# Point mutations in a nanobody against a family 2 glycosyl transferase

The nanobody covers a patch formed by a strand, the loop after it and one face of a helix on a family 2 glycosyl transferase from Sphingobacteriaceae. All structures and binding outcomes described here are computed, not measured.

Target sequence: MTAIKISIITVCYNAGATIERCIQSVVNQQHPGLEYIVIDGGSTDHTLPIINKYRQYITRFISEPDGGIYQAINKGLELATGDVIGILNADDQFAAGDILKQVGNAFVTQHCDVVYGDIDFVNADGRVTRRWRSGGYRHGAFNRGWMPPHPSFYALKKLYDNFGPYSNNYGTAADYELMLRFIHTHQSSVYYLPRVMVCMQIGGASNGNLKKRILAWKNDYRAMKTHGILWPALVLIIKPLRKLKQYLS

Starting nanobody: QVQLVESGGGMVQPGGSLRLSCAASGFTISDSFMHWVRRAPGKGPEWVSTIFPKSGAGSYADSVEGRFTISRDNAKNTLYLQMNSLKPEDTALYYCAKSRFEDGGESEGYWGQGTQVTVSS

A model of the two together, with the target as the first chain:
């Protein structure tokens, strides 16, 4: 039996501090069916020399100015030829050496359209500061503010072909909208892999810009309305509240 | 041999329109990501728009969305950028670009010589 073909898309822009460990974590999977796609947004720091060091492991590589993370992911989707699509951003890494093996086995044995799992948020020292433990899916969980962690989200390529790529209409909520569209609206079959799949590096400017936070809330609300969430205003409140337990472990 | 030749630039008043063309040779434009990129004086390259090969969908930078339209004519192997409601900040050298990728990870895009767009009152 041949290994299931998995396309991993890494998007990066000025990721010189993190890109090496990201690429190493993909290479260390040693998955026989790996298609590794790297989309760089025209980096001007040490990102490109580092990527060139691992060039033999990268199936497709583009470096050019782009329109941001989701446009870059969509370029990767257009290039992908694997049976399964996964996204690993340049500041993240796989949590263990056997994640793609486990994902591939789940698709083969469970006959599902989507696999998702758990993530850990880590600081610069590698210390876990937040844990996202997703739990199994039941239809309607999005009506209760549930969502899977996007770094753990693996889907059959045919779902992207049939239901569309990441939309540019939802800003930073495009990942939420895509998972909501595939799982809730189209009722794709889902398997919860109870594994920490990705270590996500903490950081960002989420706390400093009220205008950006209001826009993110508007985009979440619009996604919820578009996809028939029963009580969108209530879910908009519940969704962030459900994330508080990620700090409790 | 890949060649990209831009045309259609010029001077225009604010609020005006221009249509840029990019004649492509050495490859079929519907097989590649095709881009418009601009470079204002003293600035680095700024992505403007991309047309996707399979879907033919266009994507746009926030600064131009609603005003610019990317399109292609596959029979003429030509890329277009329709630029409406032009503003002084759109003044730049506009390049047509083709994504290049090779197995093993190296990619440097192919660029034309550019066509100058100047928007001044």
């Amino acid at each position: 039996m041949t290994a299931i073909k998995i396309s991993i898309i890494t998007v990066c822009y000025n990721a010189g501090a993190t890109i090496e460990r990201c690429i190493q974590s993909v290479v260390n999977q040693q998955h026989p069916g790996l298609e590794y796609i790297v989309i760089d947004g025209g980096s001007t720091d040490h990102t490109l020399p580092i990527i060139n060091k691992y060039r033999q492991y990268i199936t497709r590589f583009i470096s050019e100015p782009d329109g941001g993370i989701y446009q870059a992911i969509n370029k990767g989707l257009e290039l992908a030829t694997g049976d399964v699509i996964g996204i690993l951003n340049a500041d993240d890494q796989f949590a263990a050496g056997d994640i793609l093996k486990q994902v591939g086995n789940a698709f083969v044995t469970q006959h599902c359209d989507v696999v998702y799992g758990d993530i850990d948020f880590v600081n610069a020292d590698g210390r876990v500061t937040r844990r996202w433990r997703s739990g199994g899916y039941r239809h309607g969980a999005f009506n209760r503010g549930w969502m899977p962690p996007h770094p753990s989200f693996y889907a059959l390529k045919k779902l992207y072909d049939n239901f569309g790529p990441y939309s540019n209409n939802y800003g930073t909520a495009a990942d939420y909208e895509l998972m909501l569209r595939f799982i809730h609206t189209h009722q794709s079959s889902v398997y919860y892999l109870p594994r920490v799949m990705v270590c996500m590096q903490i950081g960002g400017a989420s706390n400093g810009n009220l205008k950006k936070r209001i826009l993110a809330w508007k985009n979440d609300y619009r996604a919820m309305k578009t996809h028939g969430i029963l009580w969108p205003a209530l879910v908009l409140i519940i969704k962030p509240l459900r994330k508080l337990k990620q700090y409790l472990s | 041999q890949v060649q990209l030749v831009e045309s259609g630039g010029g001077m225009v008043q604010p609020g005006g329109s221009l249509r840029l063309s990019c004649a492509a040779s050495g490859f079929t434009i519907s097989d590649s990501f095709m881009h418009w990129v601009r470079r204002a004086p003293g600035k680095g390259p700024e992505w403007v728009s991309t047309i996707f090969p399979k879907s033919g969908a266009g994507s746009y930078a926030d600064s131009v969305e609603g005003r610019f339209t990317i399109s292609r004519d596959n029979a003429k192997n030509t890329l277009y950028l329709q630029m409406n409601s032009l503003k002084p900040e759109d003044t730049a050298l506009y390049y047509c670009a083709k994504s290049r990728f090779e197995d093993g990870g190296e990619s440097e895009g192919y660029w034309g010589q550019g066509t100058q767009v100047t928007v001044s009152s």

Numbering runs sequentially along each chain and follows no antibody scheme. At the start, binder Phe33 lies against target Ile62, Lys75, Glu78 and Leu79, and binder Phe101 also meets target Ile62 and Leu79. Binder Phe52, Pro53 and Lys54 gather around Glu78 on the target helix, while framework Trp47 covers the target loop. Binder His35 and Ser99 both hydrogen-bond to target Glu64.

## Round 1: Ser99Tyr

Ser99Tyr, in CDR3, is predicted to bind far worse than the starting design. The serine hydrogen-bonds to target Glu64, whereas the tyrosine variant cannot be placed reliably on the target. Tyrosine keeps a hydroxyl, but its ring probably carries that group too far out and crowds the site.

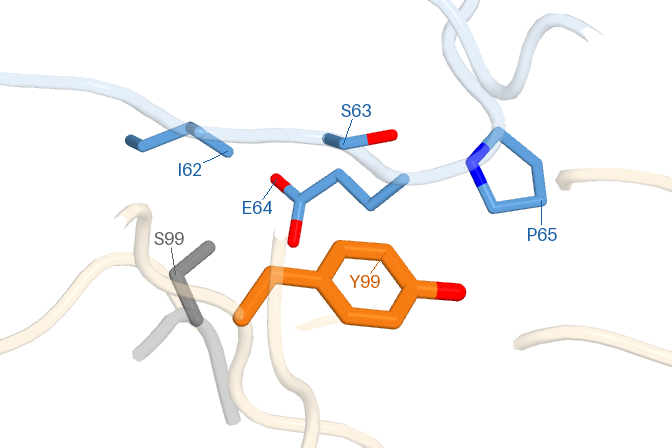
Ser99Tyr laid onto the earlier pose, with the old side chain gray, the new one orange and target Ile62 to Pro65 blue. These views use one predicted model apiece and draw its polar contacts as dashes; the text goes by what most predictions agree on, which may be fewer bonds.

## Round 2: Ser55Gly

With Ser55Gly in CDR2, the nanobody is predicted to bind much worse. The serine only grazes target Glu78, yet the glycine variant has no dependable bound arrangement. So faint a contact does not explain the loss, though glycine may loosen the CDR2 loop.

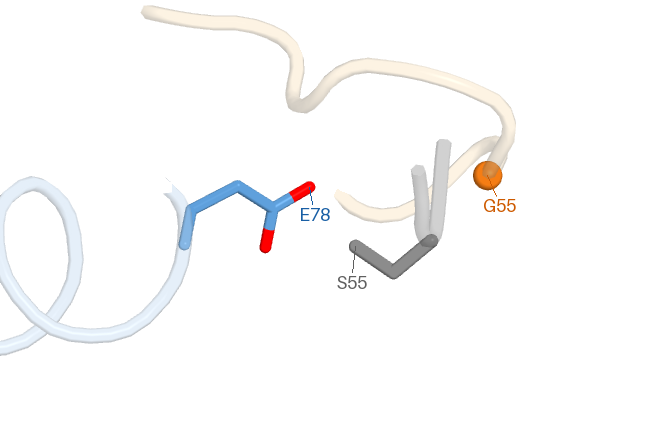
Ser55Gly laid onto the earlier pose, beside target Glu78.

## Round 3: Ser99Arg

The Ser99Arg variant is predicted to bind worse, so the starting design remains the running best. Arginine could in principle replace the hydrogen bond to target Glu64 with a salt bridge, but no convincing complex emerges. Its length may outweigh its complementary charge.

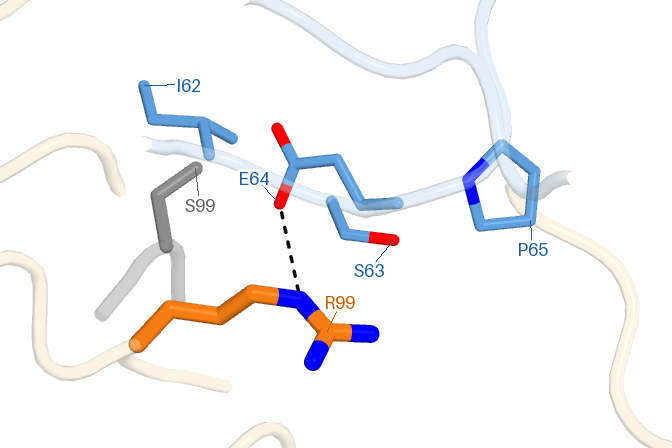
Ser99Arg with target Ile62, Ser63, Glu64 and Pro65.

## Round 4: Glu102Tyr

Glu102Tyr, in CDR3, is predicted to bind better and becomes the running best. The glutamate has no lasting contact with the target. The tyrosine rests against target Phe61 and Ser63, and its backbone hydrogen-bonds to that of Phe61. Next door, binder Asp103 gains contact with target Arg60. The ring plausibly helps settle this stretch of CDR3 along the target strand.

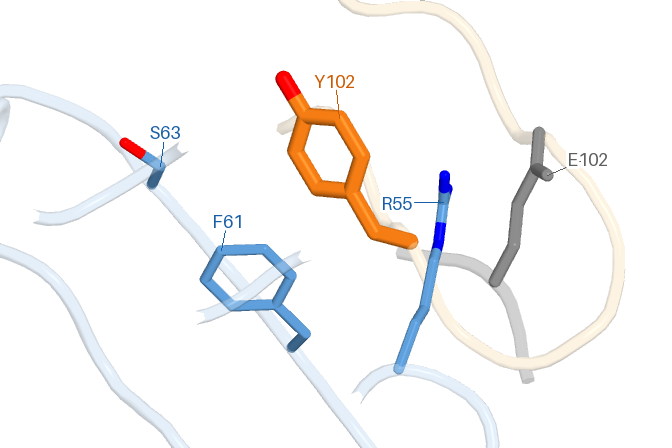
Glu102Tyr with target Arg55, Phe61 and Ser63.

## Round 5: Ser99Asn

Added to the design carrying Tyr102, Ser99Asn is predicted to bind worse. The hydrogen bond to target Glu64 gives way to a marginal contact. Asparagine is also a small hydrogen-bond donor, which suggests that the exact reach of the donor matters.

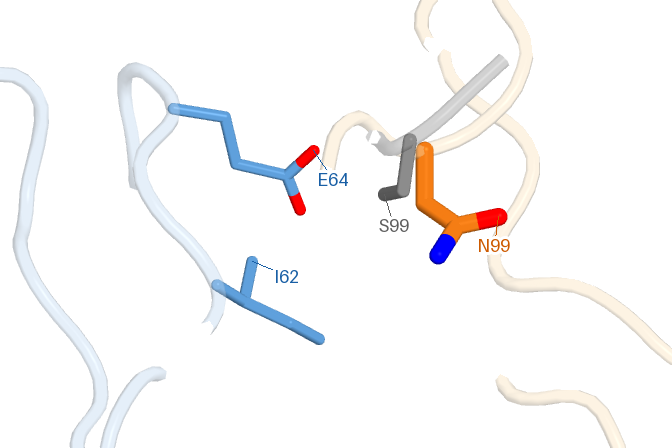
Ser99Asn with target Ile62 and Glu64.

## Round 6: Ser99Gly

Ser99Gly yields a nanobody predicted to bind far worse. The hydroxyl that bonds to target Glu64 is gone, and the placement of the binder becomes uncertain. Glycine cannot crowd the site, so the missing bond or a more mobile backbone is the likelier cause.

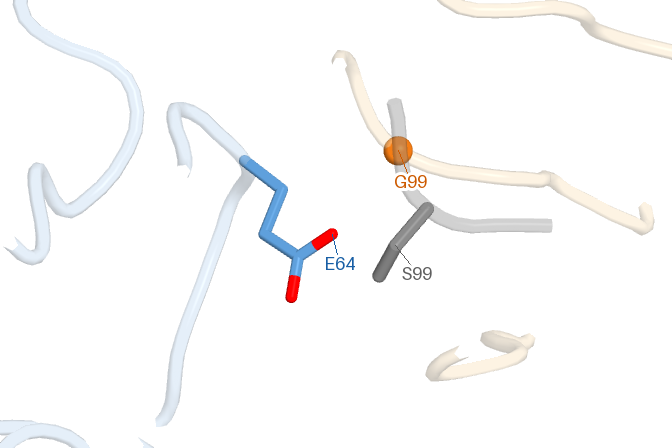
Ser99Gly beside target Glu64.

## Round 7: Arg100Tyr

The CDR3 mutation Arg100Tyr leaves predicted binding about the same and is not carried forward. The arginine only skims target Phe61, Ile62 and Glu64, and the tyrosine skims these and Ser63. Binder Asp103 loses its packing and salt bridge with target Arg60, at no evident net cost.

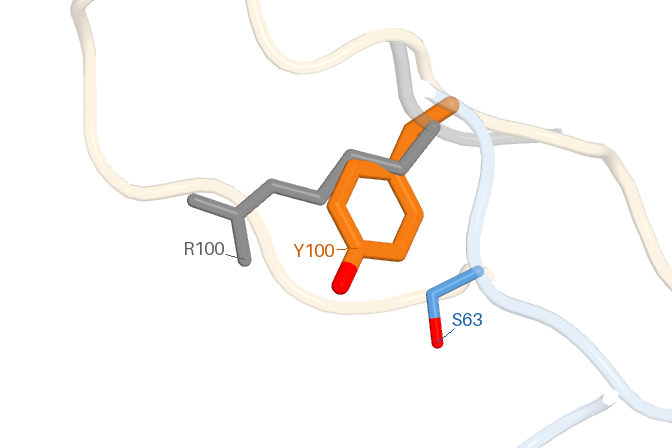
Arg100Tyr beside target Ser63.

## Round 8: Glu106His

With Glu106His, further along CDR3, the design is predicted to bind far worse. The glutamate has no steady partner on the target in the running best, yet the histidine variant finds no well-defined position. The contacts do not account for this result.

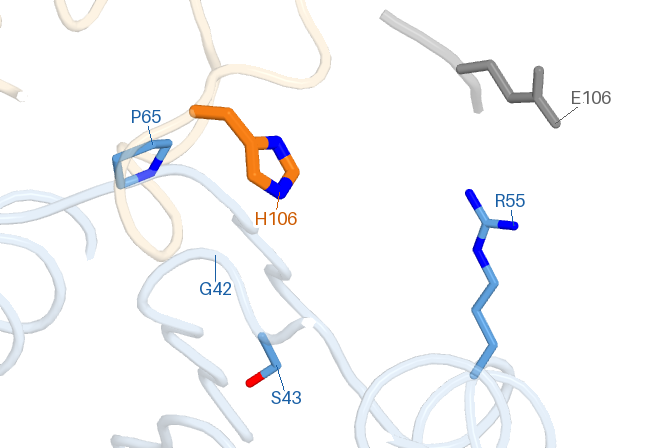
Glu106His laid onto the earlier pose, with target Gly42, Ser43, Arg55 and Pro65.

## Round 9: Glu106Lys

Glu106Lys is predicted to bind about as well as the running best, which keeps its glutamate. Neither side chain makes a persistent target contact, although binder Asp103 stops packing against target Arg60. Since a full charge reversal is tolerated, loss of negative charge alone is unlikely to explain the histidine result.

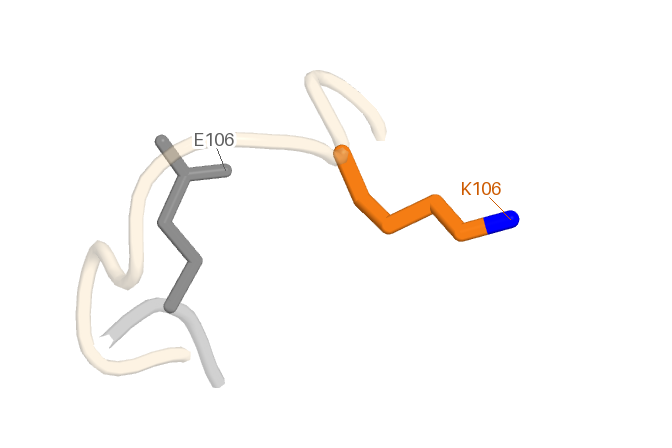
Glu106Lys with the old binder laid onto the new pose and no target residue near enough to draw.

## Round 10: Phe33Trp

The Phe33Trp variant, altered in CDR1, is predicted to bind much worse. The phenylalanine spans Ile62 on the target strand and Lys75, Glu78 and Leu79 on the target helix. With tryptophan, no reliable complex is obtained, perhaps because the larger ring overfills the space between strand and helix.

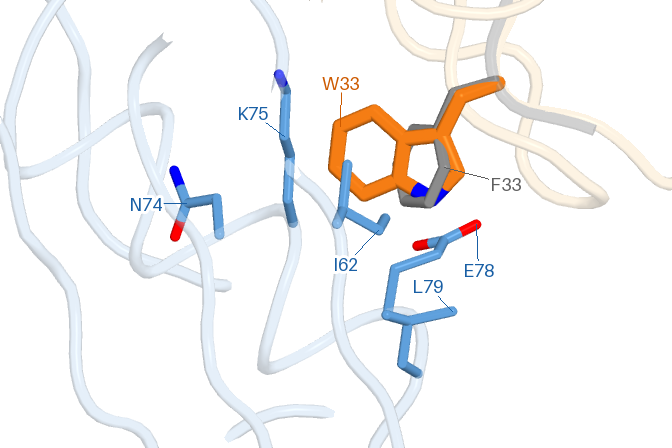
Phe33Trp laid onto the earlier pose, among target Ile62, Asn74, Lys75, Glu78 and Leu79.

## Round 11: His35Arg

His35Arg, also in CDR1, is predicted to bind far better and joins Glu102Tyr in the running best. The histidine lies against target Glu64 and hydrogen-bonds to it, while the arginine keeps the packing and forms a salt bridge. A full positive charge probably suits this carboxylate better than a mostly neutral histidine does. The gain comes even though binder Trp47 loses contact with target Gln71.

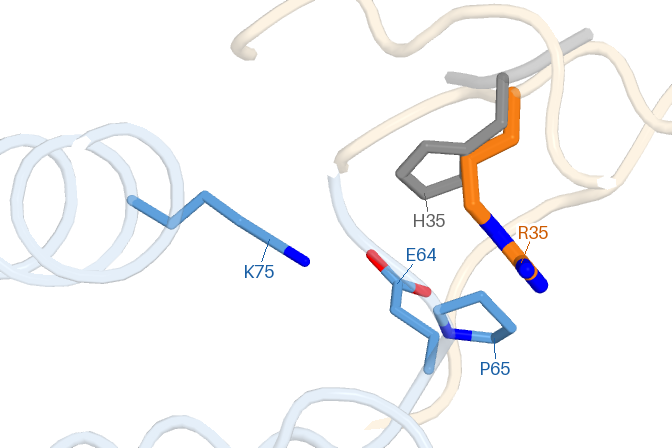
His35Arg with target Glu64, Pro65 and Lys75.

## Round 12: Tyr102Trp

Tyr102Trp gives a design predicted to bind far worse. In the running best, the tyrosine contacts target Phe61 and Ser63, and its backbone hydrogen-bonds to target Arg55 and Phe61. Tryptophan preserves the interactions with Phe61 and leans on Arg55, but loses the Arg55 hydrogen bond and the Ser63 contact. The bulkier ring may sit less well along the strand, although these modest changes only partly explain so large a drop.

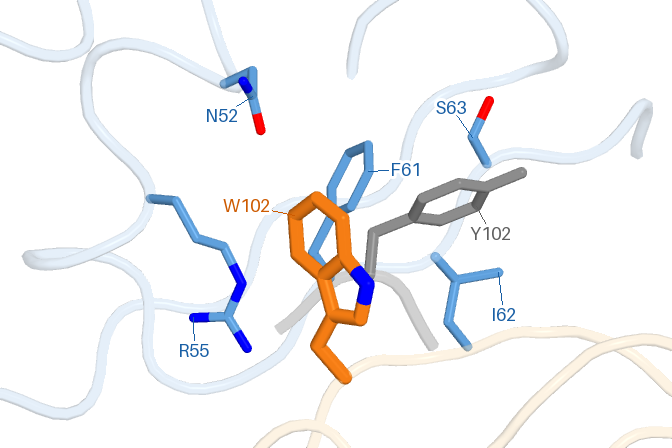
Tyr102Trp with target Asn52, Arg55, Phe61, Ile62 and Ser63.

## Round 13: Ser55Gly

In the design carrying Arg35 and Tyr102, Ser55Gly is again predicted to bind far worse. Binder Ser55 now hydrogen-bonds to target Glu78 through both its backbone and its side chain, and the glycine variant has no trustworthy placement. Losing the hydroxyl may contribute, but a looser CDR2 loop would also fit round 2, where these bonds are absent.

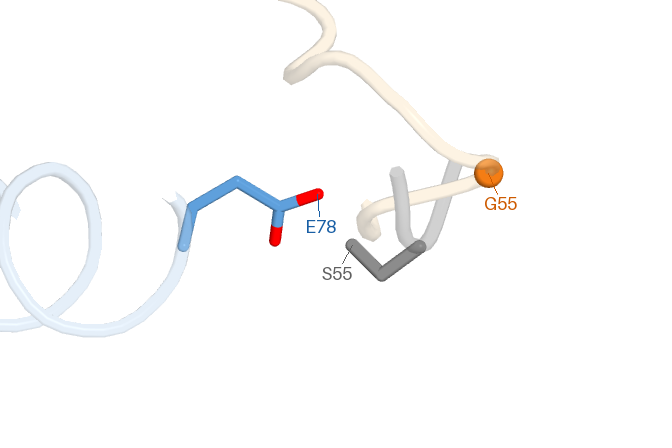
Ser55Gly superimposed on the earlier pose, next to target Glu78.

## Round 14: Ser99Ile

With Ser99Ile, the nanobody is predicted to bind much worse. Isoleucine cannot reproduce the side-chain hydrogen bond to target Glu64, and the bound arrangement is left unresolved. A branched, nonpolar group is probably a poor neighbor for the carboxylate.

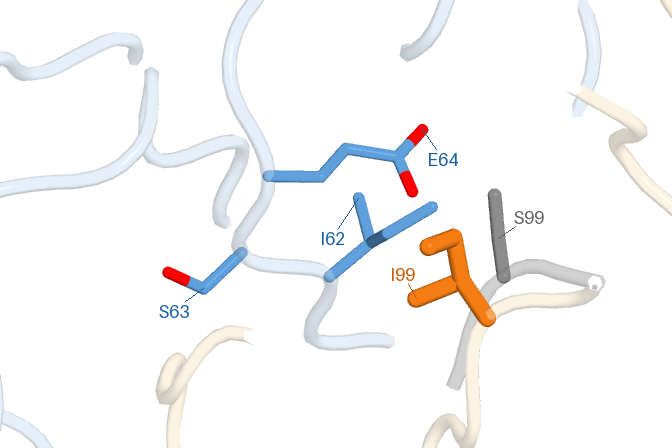
Ser99Ile laid onto the earlier pose, with target Ile62, Ser63 and Glu64.

## Round 15: Phe33Trp

Phe33Trp, now alongside binder Arg35, is still predicted to bind far worse. The phenylalanine holds the same contacts with target Ile62, Lys75, Glu78 and Leu79, and the tryptophan variant again cannot be positioned with confidence. The same result in both backgrounds supports a size limit at this site.

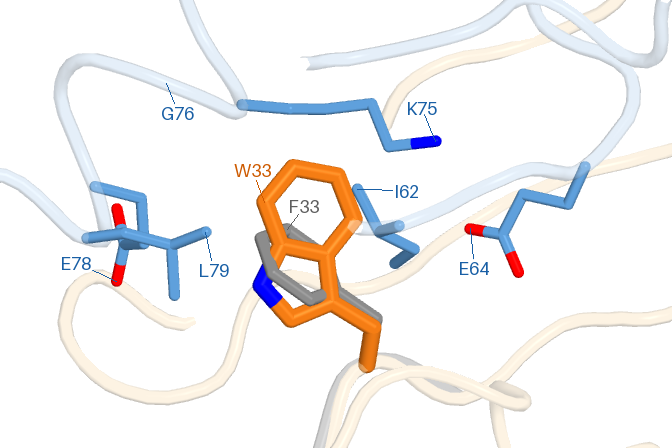
Phe33Trp superimposed on the earlier pose, with target Ile62, Glu64, Lys75, Glu78 and Leu79.

## Round 16: Phe101Ile

The CDR3 mutation Phe101Ile is predicted to bind better and is carried into the running best. The phenylalanine touches target Arg60, Ile62 and Leu79, whereas the isoleucine touches only Ile62. Binder Tyr102 gains packing against target Arg55 and loses it against Ser63, and binder Pro53 loses contact with target Glu78. The gain is not obvious from these contacts, but a compact side chain may let CDR3 sit more comfortably on the strand.

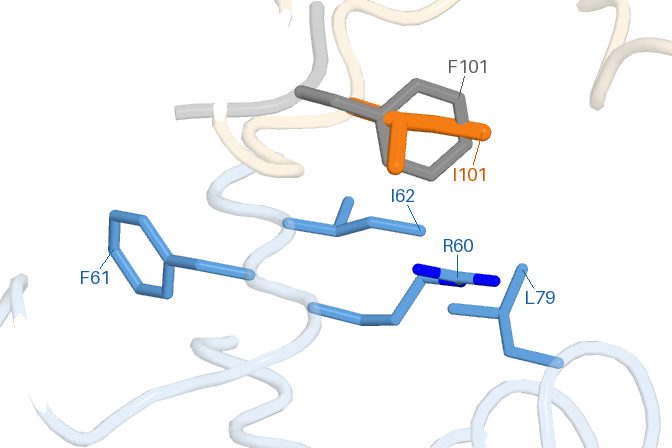
Phe101Ile with target Arg60, Phe61, Ile62 and Leu79.

## Round 17: Ile101Tyr

Ile101Tyr is predicted to bind far worse, so the isoleucine stays. The tyrosine keeps the contact with target Ile62, reaches target Arg60 and Leu79, and hydrogen-bonds to Arg60. These added contacts do not explain the loss. Ring bulk may be the drawback, since phenylalanine also ranks below isoleucine here.

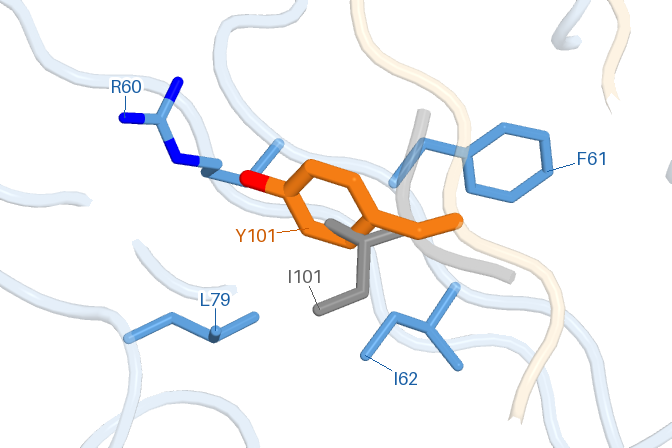
Ile101Tyr with target Arg60, Phe61, Ile62 and Leu79.

## His35Arg, Phe101Ile and Glu102Tyr together

The best design of the series carries His35Arg, Phe101Ile and Glu102Tyr. It is predicted to bind far better than the start, and its interface is modelled with confidence.

Final nanobody: QVQLVESGGGMVQPGGSLRLSCAASGFTISDSFMRWVRRAPGKGPEWVSTIFPKSGAGSYADSVEGRFTISRDNAKNTLYLQMNSLKPEDTALYYCAKSRIYDGGESEGYWGQGTQVTVSS

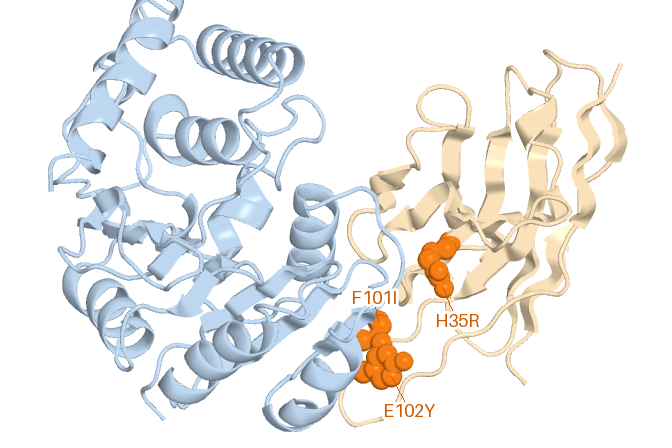
The whole final complex, with the target pale blue, the binder pale orange and the side chains that differ from the start as orange spheres.

## What the predictions favor on this surface

At target Glu64, the predictions favor a salt bridge from binder Arg35 together with a hydrogen bond from binder Ser99. Placement matters as much as charge: arginine helps at position 35, but at 99 it ranks below serine, as do tyrosine, asparagine, glycine and isoleucine.

Along the target strand, they favor a compact hydrophobic side chain at binder position 101 against target Ile62, and tyrosine at 102, whose backbone pairs with target Phe61. Binder Phe33 links this strand to the helix. Binder Phe52 covers the helix, binder Lys54 and Ser55 hydrogen-bond to target Glu78, and binder Trp47 lies over the loop, although positions 47, 52 and 54 are untested.

Binder positions 100 and 106 tolerate tyrosine and lysine respectively in an earlier design. Glu106 forms a salt bridge with target Arg55 in the final model, so its tolerance may not carry over. The binder changes to avoid, according to the predictions, are tryptophan at 33 or 102, glycine at 55, histidine at 106, phenylalanine or tyrosine at 101, and every tested replacement for Ser99.